Mutating a nanobody against a Flavobacteriaceae helix-turn-helix protein

The target is a helix-turn-helix domain-containing protein from Flavobacteriaceae, possibly represented here by just one domain. The site is mostly helical, with some loop residues, and mixes hydrophobic and charged side chains.

Target sequence: MSESFSLELKNKLEHLMSSEKLYLRHELRLDDIAELLDISRHHASQVINENFNLNFYDFVNAYRIEEAKAKLCSGFENSSESISDIAYQCGFNNRVSFYKAFKKITHTTPTEFMIRAA

The binder is a 117-residue nanobody with this starting sequence: QVQLVESGGGLVQSGDSLRLSCTASGRIKSINGWGWYRQAPGKRRELVADILFYPKTFYADSVKGRFTISRDNTKDTVYLQMNSLKPEDTAVYYCNALDIRLGEEYWGKGTQVTVSS

The two are predicted to dock like this:
Amino acid sequence: MSESFSLELKNKLEHLMSSEKLYLRHELRLDDIAELLDISRHHASQVINENFNLNFYDFVNAYRIEEAKAKLCSGFENSSESISDIAYQCGFNNRVSFYKAFKKITHTTPTEFMIRAA
Amino acid sequence: QVQLVESGGGLVQSGDSLRLSCTASGRIKSINGWGWYRQAPGKRRELVADILFYPKTFYADSVKGRFTISRDNTKDTVYLQMNSLKPEDTAVYYCNALDIRLGEEYWGKGTQVTVSS
């Protein structure tokens, strides 16, 4: 795929992720990205790898964790919400996958992150 | 091997502005995100702002509306524009960079910002 077309798809993907918050969908699949961009599944993977240097899993989880950081820092202490509630709101299906992604991206735990951000 | 160097710190008066810069050197091909942290004497290091993918940014509540993070990918540089500075903003400011694929995190040595009343 040409460099200019790949860049066009990168920009469209970034817009879709931010404006429609696709990363919050619990069952978001690479096929969904491919359909939205009107390209093959292979080309969707290629766009993500070439433009972000990430696989699909890490790409989506990076967006999800940025959302989680915002929720953990804004008013979480004054809420009855659990960390598992935050994980679910951010598109994760279980606590284990959330903690793994959170640690990989932030190099700390959600609890320690809240302490640093407080 | 990646090295981060902060610059732009200094002594300013309350209400002033400063712009911090942080430039990565070495072979940098996969910085996915950047952050600014600060640490005041006797306090924990806190996250001030970060930027991952356009337009996703994070700001601590204490700096929202006053500070702006931005990045220049052609220069491997992240910036922190700090407006309406307060004595409470006095701290050492650290630059941070993330390589998510490799699970690596890089830190600068920090730059002092001192805001006098």

Residues are numbered sequentially along each chain, not by an antibody scheme. All structures and binding effects are computed, not measured.

At the start, the binder's CDR2 supplies much of the interface. Its Phe53 lies against target Phe52, Leu54, Phe59, Ala62 and Tyr63, while its Asp50 and Lys56 form salt bridges with target Lys69 and Glu67, respectively. CDR3 reaches target Leu54, Ile105 and His107. Each round mutates the best design so far and is judged against it.

Carrying Glu104 to Asp in round one, the binder is predicted to bind like the starting design. Either acid at this CDR3 position only grazes target His107, so shortening the side chain probably matters little. The mutation is not kept.

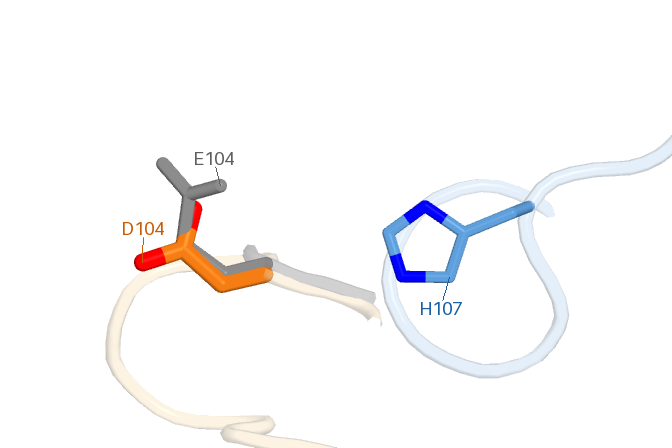
Binder Glu104 to Asp beside target His107, with the old side chain gray, the new one orange and target residues blue. In every panel, a dashed line is a polar contact in that particular model; the text counts only contacts that most of the models share.

With Pro55 to Asp and Gly103 to Ser installed in round two, the binder is expected to be equivalent. In CDR2, the aspartate gives up the proline's packing on target Ser18. In CDR3, the serine stays as marginal to target Lys104 and His107 as the glycine. Binder Lys56 also loses its hydrogen bond to target Tyr23. Neither mutation is kept.

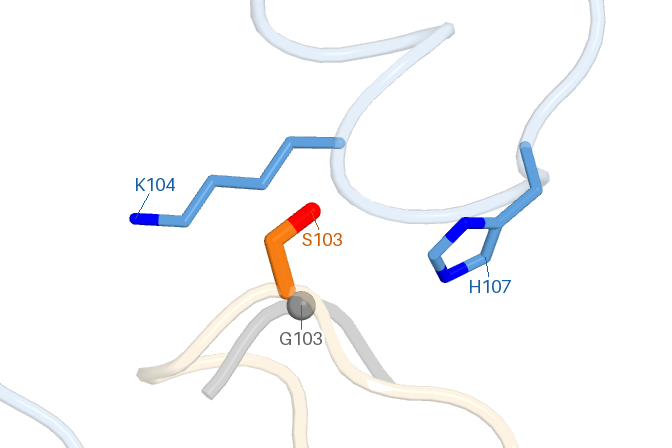
Binder Gly103 to Ser near target Lys104 and His107.

Round three combines Asp50 to Asn, Ile100 to Tyr and Gly103 to Glu, and predicted affinity falls sharply. No reliable binding pose emerges. Asparagine cannot keep the salt bridge to target Lys69, and tyrosine may be too large where the isoleucine meets target Leu54 and Ile105, but no mutation can be blamed alone. All are dropped.

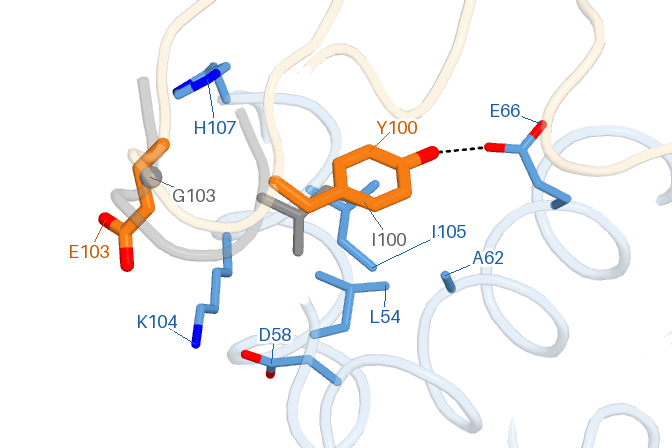
Binder Ile100 to Tyr and Gly103 to Glu, with target residues including Leu54, Lys104, Ile105 and His107.

As a result of Leu98 to Arg and Gly103 to Ser in round four, predicted affinity is gained. The CDR3 leucine hardly reaches the target, whereas arginine hydrogen-bonds to the backbone of target Ile105 and packs against His107, despite the like charge of target Lys69 nearby. The serine remains peripheral, and binder Leu47 and Phe58 pick up contact with target Ala117. The arginine's reach is a plausible explanation, though it is not tested alone. Both mutations are carried forward.

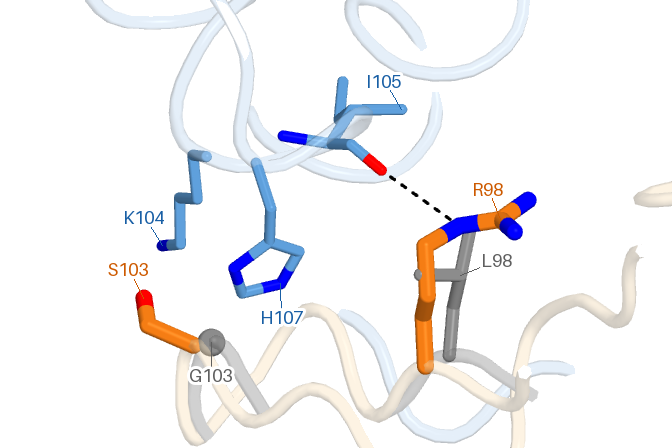
Binder Leu98 to Arg and Gly103 to Ser near target Lys104, Ile105 and His107.

Compared with the best design so far, round five's Phe53 to Trp, Ile100 to Val and Glu104 to Leu show a large predicted loss of affinity. The complex cannot be modelled with confidence. The mutations enlarge one hydrophobic contact residue, shrink another, and replace a residue whose backbone now hydrogen-bonds to target His107. Their effects cannot be separated, and none is kept.

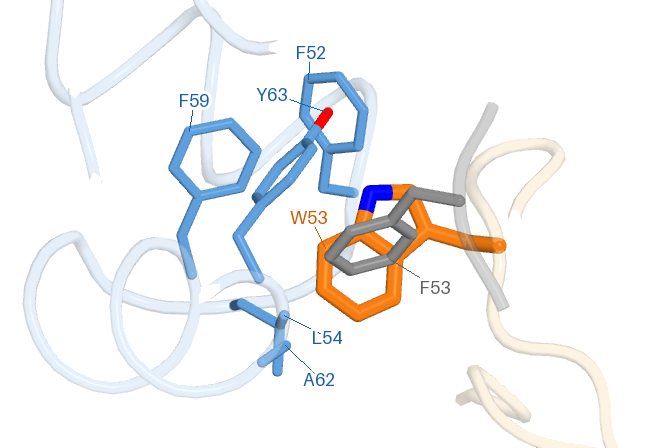
Binder Phe53 to Trp among target Phe52, Leu54, Phe59, Ala62 and Tyr63.

Carrying Arg101 to Lys in round six, the binder is predicted to bind as before. Both CDR3 side chains are positive and merely brush target Asn53, Leu54 and Lys104, which may explain the tolerance. Arginine stays.

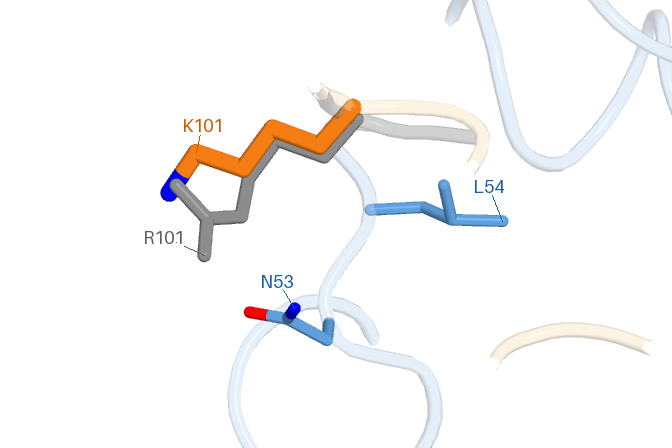
Binder Arg101 to Lys near target Asn53 and Leu54.

With Tyr54 to Arg and Phe58 to Leu in round seven, the model gives an equivalent binder. Binder position 54, in CDR2, stays at the fringe. The leucine packs on target Lys69, Ala70, Cys73 and Phe113, where the phenylalanine meets Cys73 and Ala117, so an aliphatic side chain seems able to serve here. Meanwhile binder Arg98 loses its hydrogen bond to target Ile105. Neither mutation is kept.

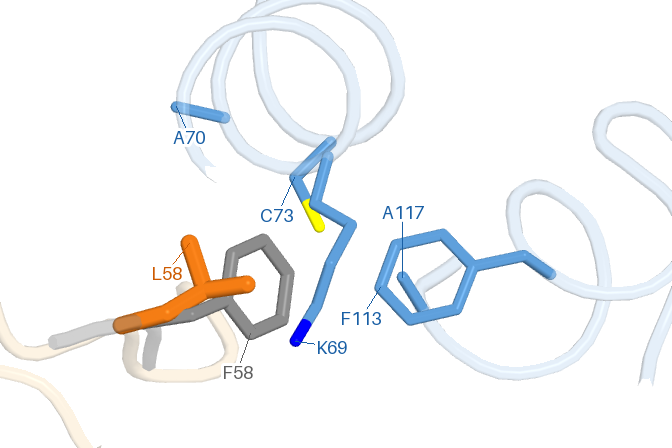
Binder Phe58 to Leu with target Lys69, Ala70, Cys73, Phe113 and Ala117.

Round eight makes Phe53 to Trp alone, and predicted affinity decreases. Tryptophan meets the same target residues as phenylalanine, while binder Ile100 loses contact with target Lys104. The larger ring may fit this hydrophobic patch less comfortably, although the contacts do not show how. Phenylalanine stays.

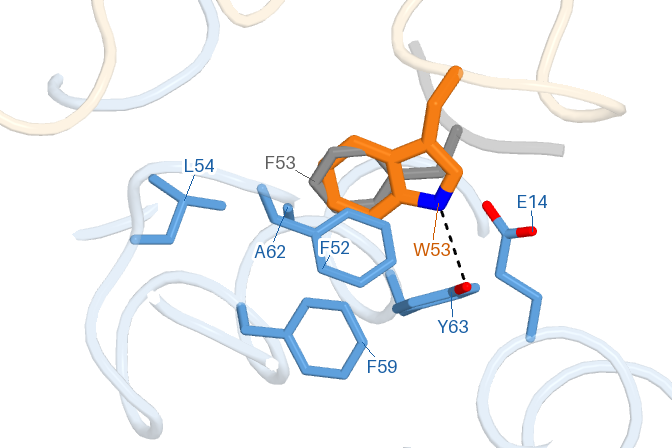
Binder Phe53 to Trp with target Glu14, Phe52, Leu54, Phe59, Ala62 and Tyr63.

As a result of Gly33 to Ile, Arg101 to Lys and Glu105 to Gln in round nine, computed affinity is gained. The CDR1 isoleucine comes just within reach of target Ile105, the lysine remains peripheral, and the CDR3 glutamine packs on target His107 as the glutamate does. CDR2 adds packing on target Tyr63, Glu67 and Lys69, while the framework loses contacts near the target's C terminus. The lysine alone was neutral, which points toward the other mutations or the combination. All three are carried forward.

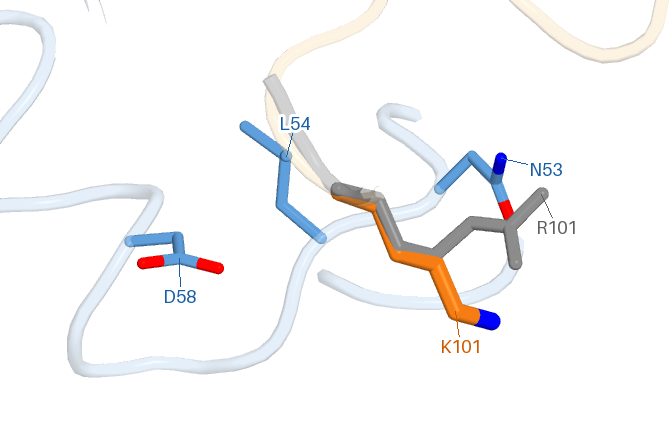
Binder Arg101 to Lys near target Asn53, Leu54 and Asp58.

Relative to the best design so far, round ten's Ser30 to Gly and Ile51 to Gly show no real change in predicted affinity. CDR1 loses the serine's packing on target Asn53, and CDR2 loses the isoleucine's faint contact with target Glu66. Neither side chain appears essential, but the mutations are not kept.

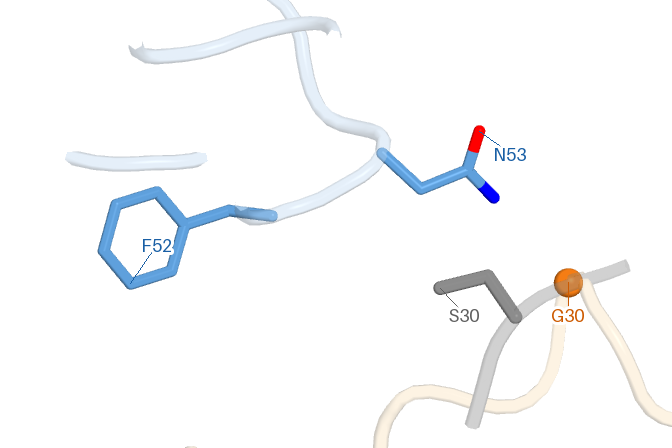
Binder Ser30 to Gly near target Phe52 and Asn53.

Carrying Arg98 to Gln and Lys101 to Leu in round eleven, the binder is expected to bind about as well. Glutamine loses the arginine's hydrogen bonds to the backbone of target Ile105 and Thr106, and leucine stays peripheral. This cautions against giving those bonds all the credit for round four. Both mutations are dropped.

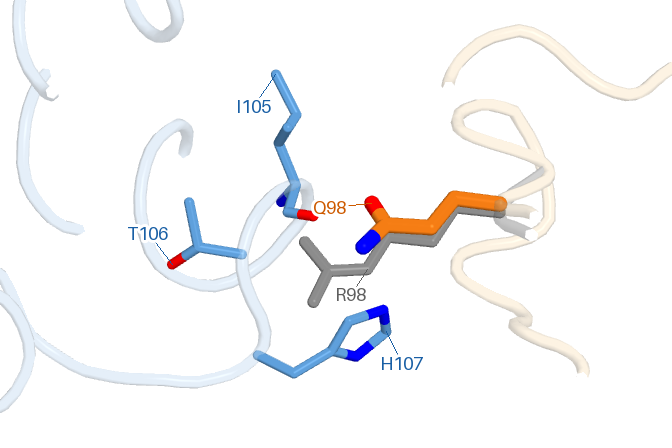
Binder Arg98 to Gln near target Ile105, Thr106 and His107.

With Lys56 to Val and Ser103 to Gly installed in round twelve, the prediction is again an equivalent binder. Valine keeps packing on target Tyr63 and Glu66 but forfeits the hydrogen bond to Tyr23 and the salt bridge to Glu67. Such polar bonds may earn little once the cost of shedding water is paid. The glycine only skims target His107. Neither mutation is kept.

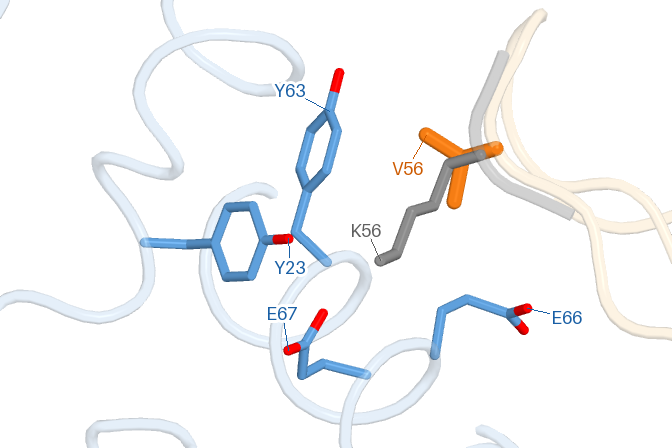
Binder Lys56 to Val with target Tyr23, Tyr63, Glu66 and Glu67.

Round thirteen makes Tyr54 to Gly, and predicted affinity increases. Neither residue has a steady contact with the target. Next door, binder Phe53 gains packing on target Ala62, while binder Pro55 leaves target Ser18. Glycine's backbone freedom may let CDR2 settle better, which would fit the lack of gain with arginine here. The mutation is carried forward.

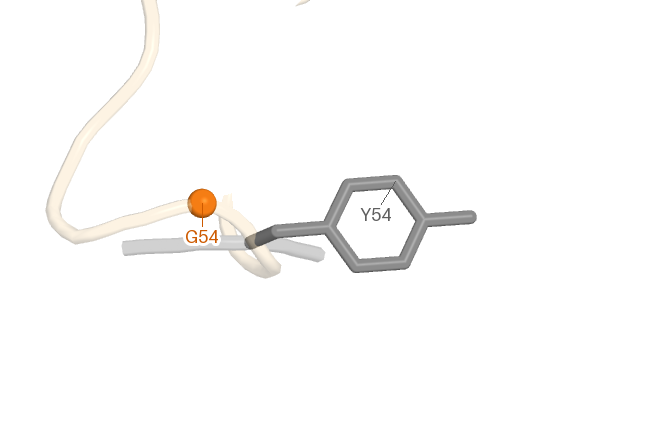
Binder Tyr54 to Gly, with no target residue close enough to be drawn.

As a result of Ile51 to Trp, Lys56 to Arg and Phe58 to Tyr in round fourteen, predicted affinity is lost. The tryptophan makes no lasting contact, and the arginine preserves the bonds to target Tyr23 and Glu67. Tyrosine retains target Ala70 but loses Lys69, Cys73 and Phe113, and binder Ser30 leaves target Asn53. A hydroxyl may suit the largely nonpolar patch poorly, but the cause is not isolated. All are dropped.

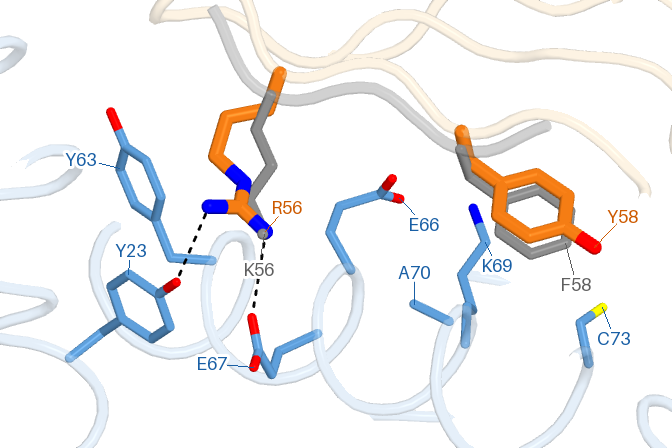
Binder Lys56 to Arg and Phe58 to Tyr, with target residues including Tyr23, Glu67, Ala70 and Cys73.

Against the best design so far, round fifteen's Ser30 to Thr and Glu104 to Gly show essentially unchanged computed affinity. Threonine packs on target Asn53 without the serine's hydrogen bond, and glycine stays marginal to target His107. New hydrogen bonds from the binder's backbone to target Glu66 and His107 may compensate. Neither mutation is kept.

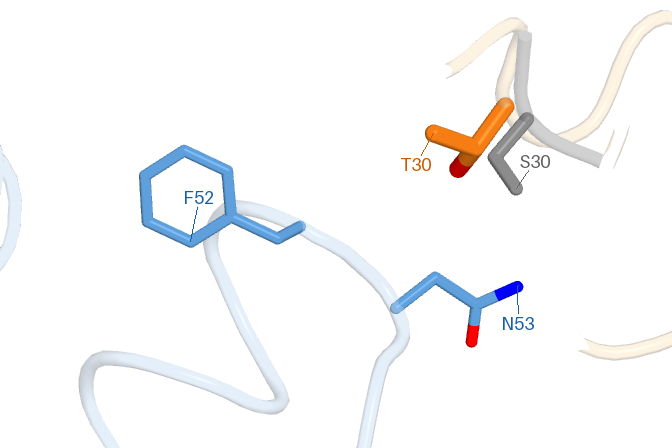
Binder Ser30 to Thr near target Phe52 and Asn53.

Carrying Phe53 to Ile in round sixteen, the binder is predicted to bind much the same. Isoleucine gives up the ring's broad packing and only grazes target Glu14, Asn51 and Phe52. The backbones of binder Gly54, Phe58 and Ser103 gain hydrogen bonds to target Tyr63, Glu66 and His107, respectively, perhaps offsetting the loss. Phenylalanine stays.

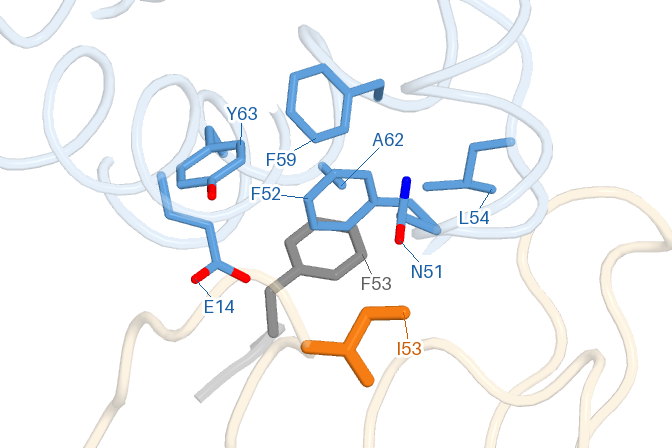
Binder Phe53 to Ile, with target residues including Glu14, Asn51, Phe52, Phe59 and Tyr63.

The best design overall comes from round thirteen and carries Gly33 to Ile, Tyr54 to Gly, Leu98 to Arg, Arg101 to Lys, Gly103 to Ser and Glu105 to Gln. It is predicted to bind far better than the start, with a confidently modelled interface.

Final sequence: QVQLVESGGGLVQSGDSLRLSCTASGRIKSINIWGWYRQAPGKRRELVADILFGPKTFYADSVKGRFTISRDNTKDTVYLQMNSLKPEDTAVYYCNARDIKLSEQYWGKGTQVTVSS

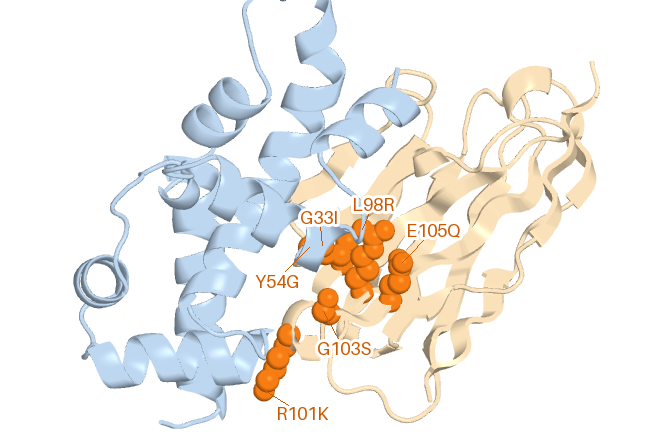
The final complex, with the target pale blue, the binder pale orange and side chains that differ from the start as orange spheres.

For this target, the predictions favor moderately sized hydrophobic side chains at the main contacts. Binder Phe53 covers the patch around target Phe59 and Tyr63, where isoleucine is tolerated but tryptophan is best avoided. Binder Phe58, or possibly leucine, suits target Ala70, Cys73 and Phe113, and binder Ile100 lies against target Leu54 and Ile105. The predictions also favor glycine at binder position 54 and, less certainly, a long polar residue at 98 reaching target Thr106 and His107. Binder Asp50 pairs with target Lys69 and is prudent to keep, whereas the salt bridge from binder Lys56 appears dispensable. Binder positions 30, 101 and 104 look permissive. Be wary of changing several interface residues together when Ile100 is among them, since both such attempts lose a reliable predicted pose.